Minibinder variants against a putative restriction endonuclease domain

The target is a putative restriction endonuclease domain-containing protein from Micromonosporaceae.

Target sequence: MTAALCHLDVTDDVLPHRDIYREALFGKQDWTVDDLARLPEDLNYELIDGRLILPSPTGIHQDIGVRILLALEAGCPPAYLVFTDLSLEIDARNEPRPDVVVVNRSCANKTPVPVTGVLLAVEVISPSNRIGDLHAKAESYAAAGIEHYWLVDPLFPEGITLTQHLRRPDGRYKDVGSTRGVFETEVPFPVRIDLPALTARRRAMLEGAGEIG

Starting binder sequence: MDISKMSHEEILDFIDREFGFFSLLFSSKLEEMSDEQLRELAELMAENRDIFGFDMEELDPDFREVYHEMFQARSPGEVLRRVRRVLRRKRRRR

Here is the predicted structure of the unmutated complex.
Amino acid sequence: MTAALCHLDVTDDVLPHRDIYREALFGKQDWTVDDLARLPEDLNYELIDGRLILPSPTGIHQDIGVRILLALEAGCPPAYLVFTDLSLEIDARNEPRPDVVVVNRSCANKTPVPVTGVLLAVEVISPSNRIGDLHAKAESYAAAGIEHYWLVDPLFPEGITLTQHLRRPDGRYKDVGSTRGVFETEVPFPVRIDLPALTARRRAMLEGAGEIG
Amino acid sequence: MDISKMSHEEILDFIDREFGFFSLLFSSKLEEMSDEQLRELAELMAENRDIFGFDMEELDPDFREVYHEMFQARSPGEVLRRVRRVLRRKRRRR
């Protein structure tokens, strides 16, 4: 298996899906955006600091993103739109796909979205995330000039937490607050997220699926 | 890597470089620490890289316990007390 990946002729041809998983796991260790042209168009991938990631999120994980999108849309000014799972064009080694993004409406029909059009990126932590990838994402967003970054962690028994970050002049994020209660902010625009309600909703879905008692 | 000889700013840069995800989560609390508190924390983290270092494959349960305890901390001194509590419990679970 591994030896076959080392001998693939992968120039301008699109790789079959099975070979892509093999290469991502066992083969190529340093990807660039130029390498992405060889991937099938129907794959949802992320490129994080040269690492190719092929995420497989559950519906319950995706539901959190949808609920955050709805809360953002309620206050979103007309100049912006809210989407899930859009690829961001950051640099040659970074094309992430945040769970939720707020982007300038001029970007509505672009993929990947130019990072200069991004107002807010939101990440929802999953059990499959690597700490190094989460850090590399945040670092790339801050370096690229994304002013607002929210980190949402649904994995604590006490409930879903949200940590709000603002970009500092030195190009790094600083946390400006965390909560498991009702989240309210006036920046980048007025937003209210009832995290306790989302926690209860997630628990009900997990119980119905037999994942918790 | 002689943390005892680093300035306050050098320790903050060290934590950001070596334990960046922890720094991302708690930057405001770290910046409020005294020189003594920050040095002690940095030394504890460097002595326990299996908890505080990057986990290339998955979130470490002991890191998540530290994160949970620190989320509740209301002051820099409480941060250190909670970190020490988690480390003490980990040693007893061996």

All structures and binding effects here are computed rather than measured.

The first variant makes two edits, F63A and Y67F, in helix 4 of the starting binder, which is the initial baseline. F63 rests against target I131, and Y67 against target F156. The pair is predicted to bind worse and is dropped. F67 still meets F156, whereas A63 has no lasting partner, so lost hydrophobic contact at 63 is the likelier cause, although neither edit is tested alone.

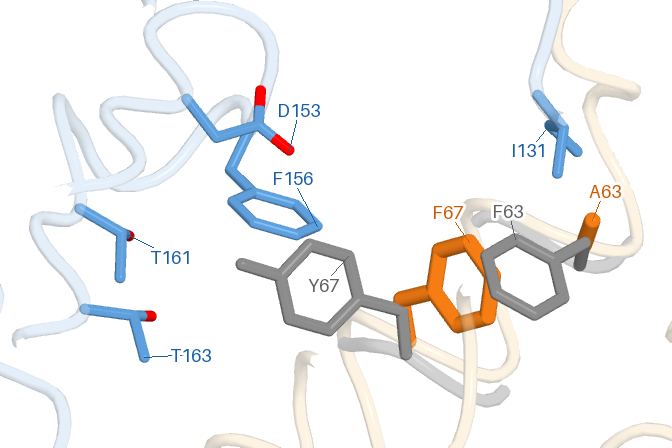
F63A and Y67F near target I131 and F156, with old side chains gray, new ones orange and target residues blue. Dashes in these pictures mark polar contacts in a single prediction; only those that persist from model to model count as bonds in the text.

E31R reverses the charge of a helix 2 glutamate that forms salt bridges with target R168 and K174. Predicted affinity is far lower, and E31 stays. The arginine sits close to the same two basic residues, which probably turns attraction into repulsion.

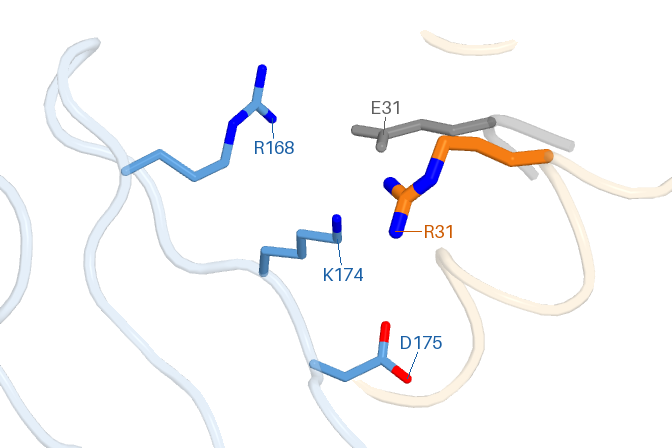
E31R beside target R168, K174 and D175.

In helix 1, D16S replaces an aspartate paired with target R172. The edit is predicted to be harmless but brings no gain, so the baseline stands. Serine only grazes target H135 and R172, suggesting that this salt bridge adds little.

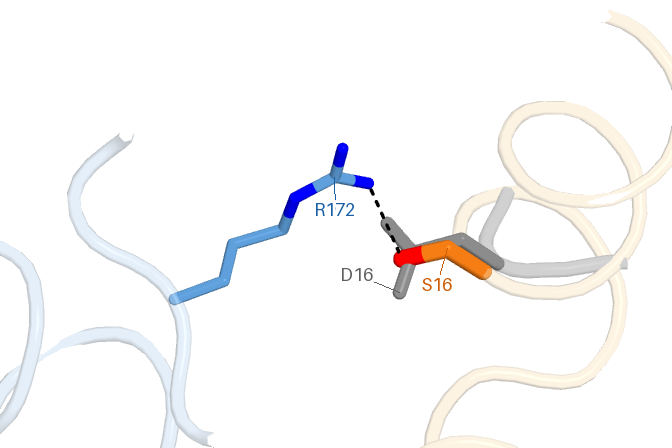
D16S beside target R172.

F26E and F71S together remove two aromatic rings. F26 in helix 2 only brushes target D175, while F71 in helix 4 lies across target T161, S178, T179 and R180. The calculation disfavors the variant, and it is set aside. E26 remains marginal, and S71 keeps just a faint contact with R180. Lost packing at 71 is a plausible cause, though an added negative charge near D175 may also count.

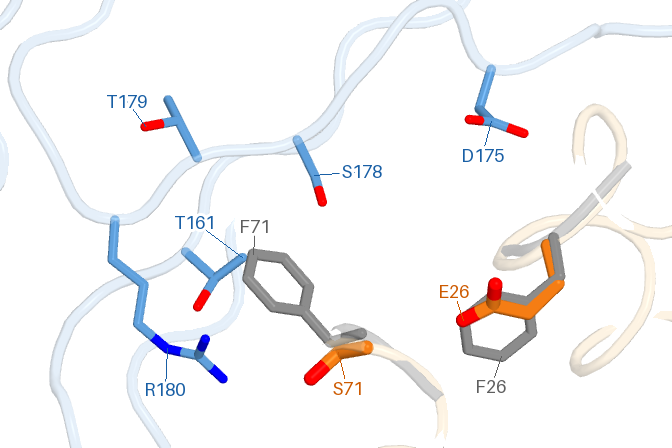
F26E and F71S with target T161, D175, S178, T179 and R180.

M56W and E58Q alter a binder loop, where M56 lightly touches target R130 and E58 skims target P127, N129 and R130. Predicted affinity is about the same, and neither edit is kept. W56 gains a backbone hydrogen bond to R130 and Q58 stays peripheral, so these side chains seem to matter little in this baseline.

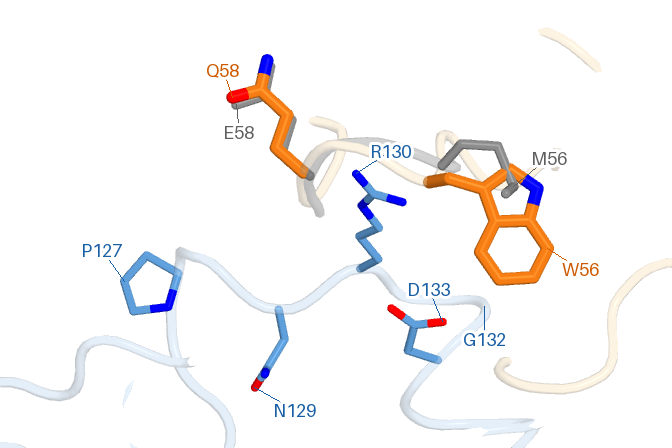
M56W and E58Q near target P127, N129 and R130.

The next variant combines F54N, at a loop residue lying against target H135, with Q72E, at a helix 4 residue with no consistent target contact. It is predicted to stabilize the complex and becomes the baseline. N54 makes a main-chain hydrogen bond with the backbone of target G132, and E72 forms a salt bridge with target R180. A better-seated loop, the new charge pair or both could be responsible.

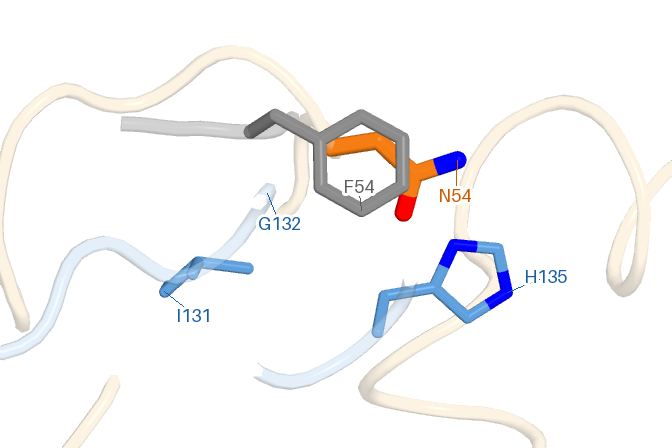
F54N beside target I131, G132 and H135.

L25V and F26L shrink neighboring helix 2 residues. L25 has glancing contacts with target L151, T163 and D175, and F26 with D175. The calculation favors the pair, and both edits join the baseline. The new side chains remain just as marginal, so their own contacts do not explain the gain. Elsewhere, binder L59 reaches target P127 and binder H68 reaches target P157, while binder F71 leaves target T179 and R180, hinting at a shift in how the binder sits.

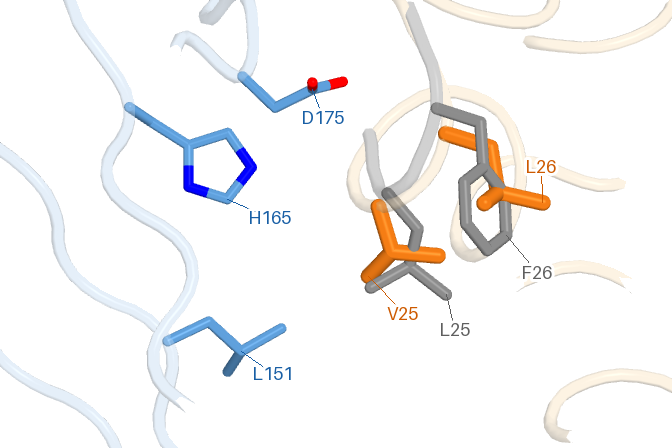
L25V and F26L near target L151, H165 and D175.

S27E replaces a helix 2 serine that hydrogen-bonds to both the side chain and the backbone of target D175. The predicted effect is neutral, and S27 is retained. Glutamate keeps a backbone hydrogen bond to D175, pairs with target R168 and leans on target K174. These gains may simply offset the lost serine bonds.

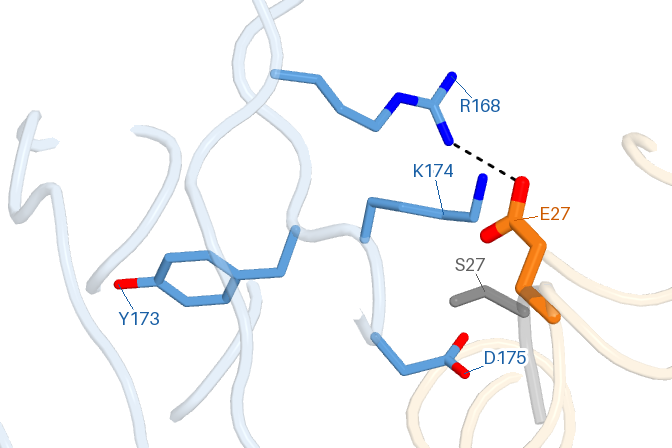
S27E among target R168, K174 and D175.

L59G removes a loop side chain that contacts target P127 and I131. Predicted affinity is higher, and the edit is carried forward. G59 and its neighbor E58 both form backbone-to-backbone hydrogen bonds with P127, and E58 settles against I131. The small size and flexibility of glycine probably let the loop lie closer along the target's main chain.

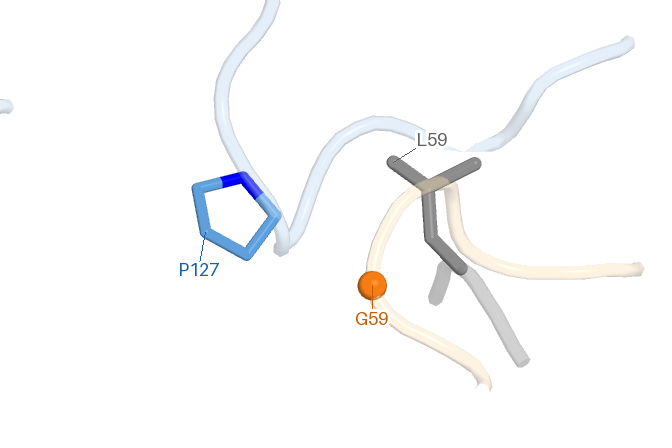
L59G beside target P127, with the old binder laid onto the new pose.

L24A shortens a helix 2 leucine that nestles among target A138, Y149, H165 and Y173 and makes a backbone hydrogen bond to H165. This is predicted to be harmful, so L24 stays. Alanine has only fleeting contacts with target H135, H165 and D175, and is likely too small to fill the site.

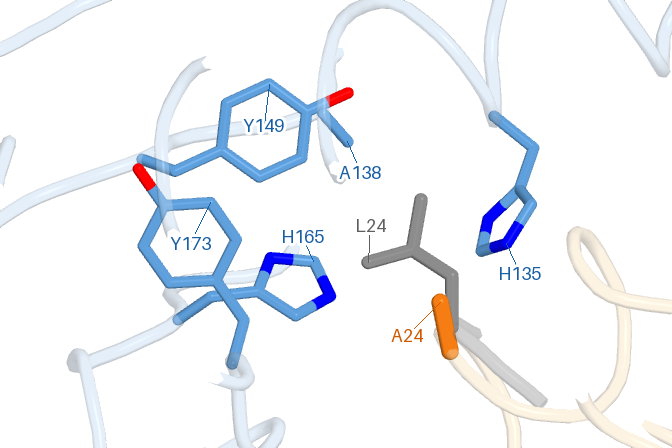
L24A among target A138, Y149, H165 and Y173.

Another variant edits that leucine to give L24R and adds D16P. In the current baseline, D16 hydrogen-bonds to target H135 and lies near the like-charged target E139. The combination is predicted to destabilize the complex and is discarded. P16 makes a backbone hydrogen bond to H135. R24 keeps the bond to H165 and contacts target L134, Y149 and L151, but no longer A138 or Y173. A charge in a largely nonpolar site may be costly, as may proline in a helix, and the two effects cannot be separated.

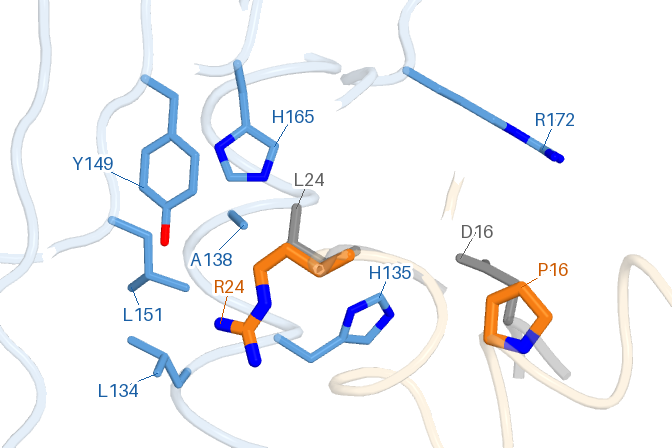
D16P and L24R with target L134, H135, Y149, L151 and H165.

D16A removes the same aspartate, this time alongside N54V, at the loop residue bonded to target G132. Predicted binding is essentially unchanged, and the baseline holds. A16 scarcely reaches target H135 and R172. V54 preserves the backbone bond with G132 and adds packing and a backbone hydrogen bond to target R130, suggesting that position 54 does not depend on the asparagine amide.

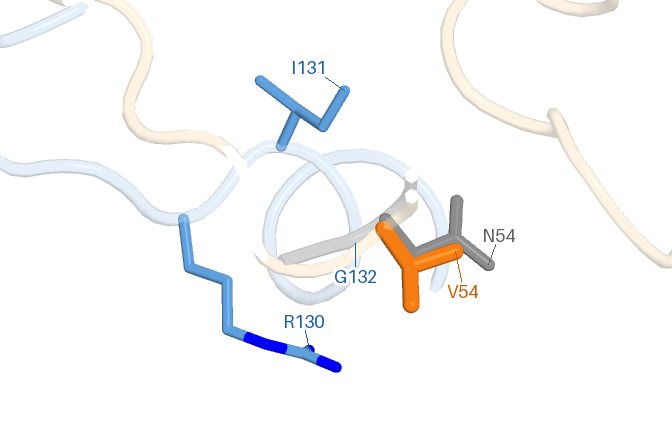
N54V beside target R130, I131 and G132.

G20S adds a side chain in helix 2, where glycine just grazes target H135. The variant is predicted to bind worse and is not kept. Serine presses against H135, and binder D16 loses its hydrogen bond to that histidine. Binder E58 also loses its backbone bond with target P127. Even a small side chain here may nudge the binder out of position.

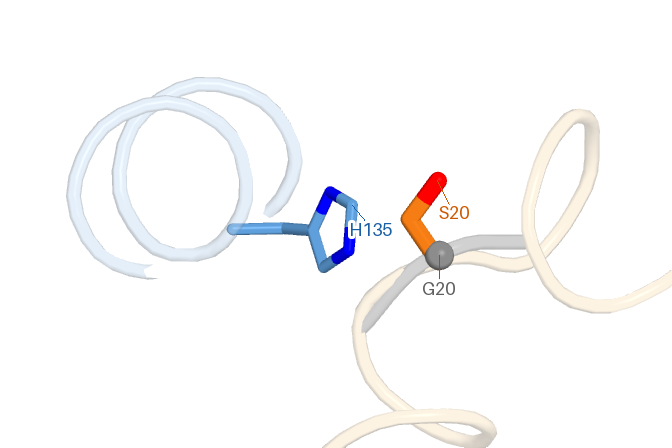
G20S beside target H135.

R64W and H68W place two tryptophans in helix 4. R64 forms a salt bridge with target D153 and touches target L155, while H68 contacts target F156, P157 and E158, hydrogen-bonding to the last. The variant is disfavored by the calculation and dropped. W64 lies against target I125 and I131, and W68 bonds to D153 while covering L155, F156 and P157. The added bulk apparently fails to repay the lost polar contacts, which include a salt bridge from binder D55 to target R130.

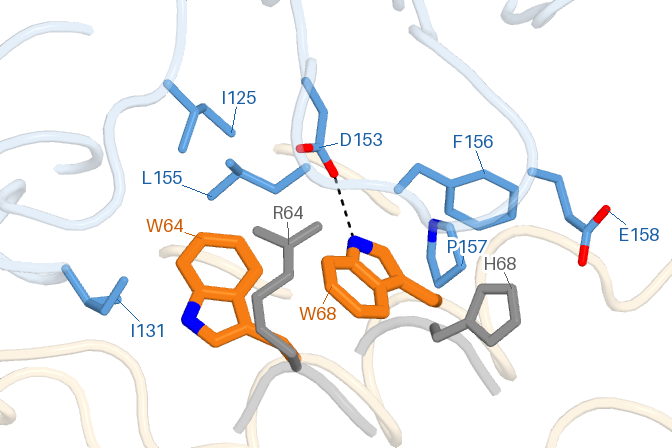
R64W and H68W near target I125, I131, D153, F156 and E158.

R64Q and Y67K change the arginine paired with target D153 and the tyrosine resting on target F156. Predicted affinity stays about level, and neither edit is adopted. Q64 still touches target L155, while K67 contacts F156 and takes over the salt bridge with D153. It seems that either position can supply the positive charge.

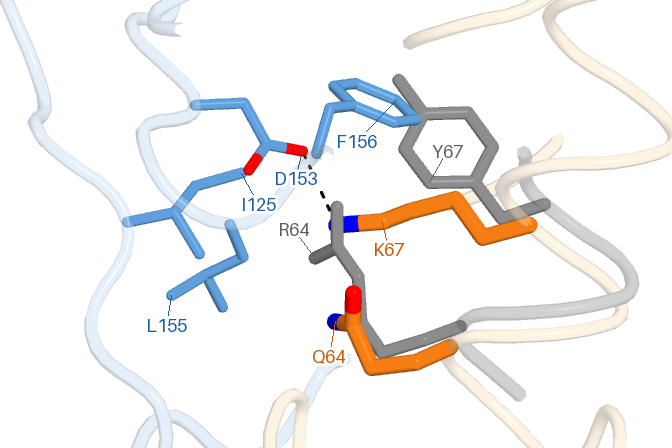
R64Q and Y67K beside target D153, L155 and F156.

E58A is paired with F71M. E58 now lies against target I125, P127, N129, I131 and L134, close to the negative charge of target D153, and F71 contacts target F156, T161 and S178. The calculation shows no clear preference, so the baseline is unchanged. A58 keeps the backbone bonds with P127 and N129, while M71 only brushes the target. Those bonds may be what matters at 58, or relief of charge repulsion may balance the lost packing.

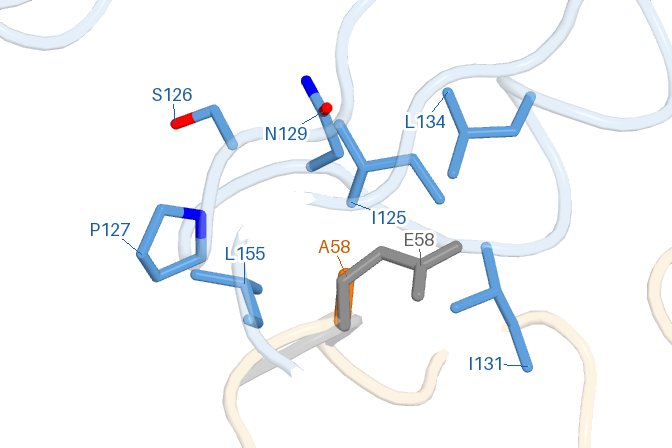
E58A near target I125, P127, N129, I131 and L134.

The best design overall carries L25V, F26L, F54N, L59G and Q72E. It is predicted to bind far better than the start, and its interface is modelled with confidence.

Final binder sequence: MDISKMSHEEILDFIDREFGFFSLVLSSKLEEMSDEQLRELAELMAENRDIFGNDMEEGDPDFREVYHEMFEARSPGEVLRRVRRVLRRKRRRR

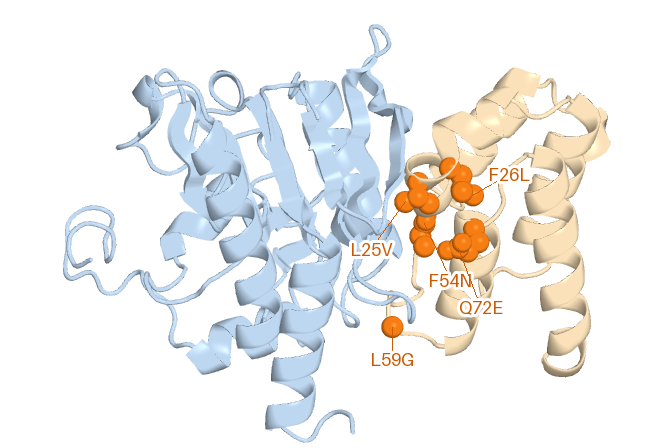
The final complex, with the target pale blue, the binder pale orange and side chains that differ from the start as orange spheres.

The predictions favor a binder anchored through helix 2, with an acidic residue at 31 facing target R168 and K174, leucine at 24 in the site around target Y149 and H165, and glycine at 20 beside target H135. The smaller V25 and L26 are preferred as a pair. The loop appears to work mainly through backbone bonds along target P127 to G132, with glycine at 59 and either asparagine or valine at 54. In helix 4, the evidence comes only from paired edits, but it points to hydrophobic side chains at 63 and 71, a positive charge at 64 or 67 for target D153, and possibly glutamate at 72 for target R180. Binder position 16 tolerates serine or alanine. The calculations argue most strongly against a positive charge at 31, and also against alanine at 24, serine at 20, arginine at 24 together with proline at 16, and paired tryptophans at 64 and 68.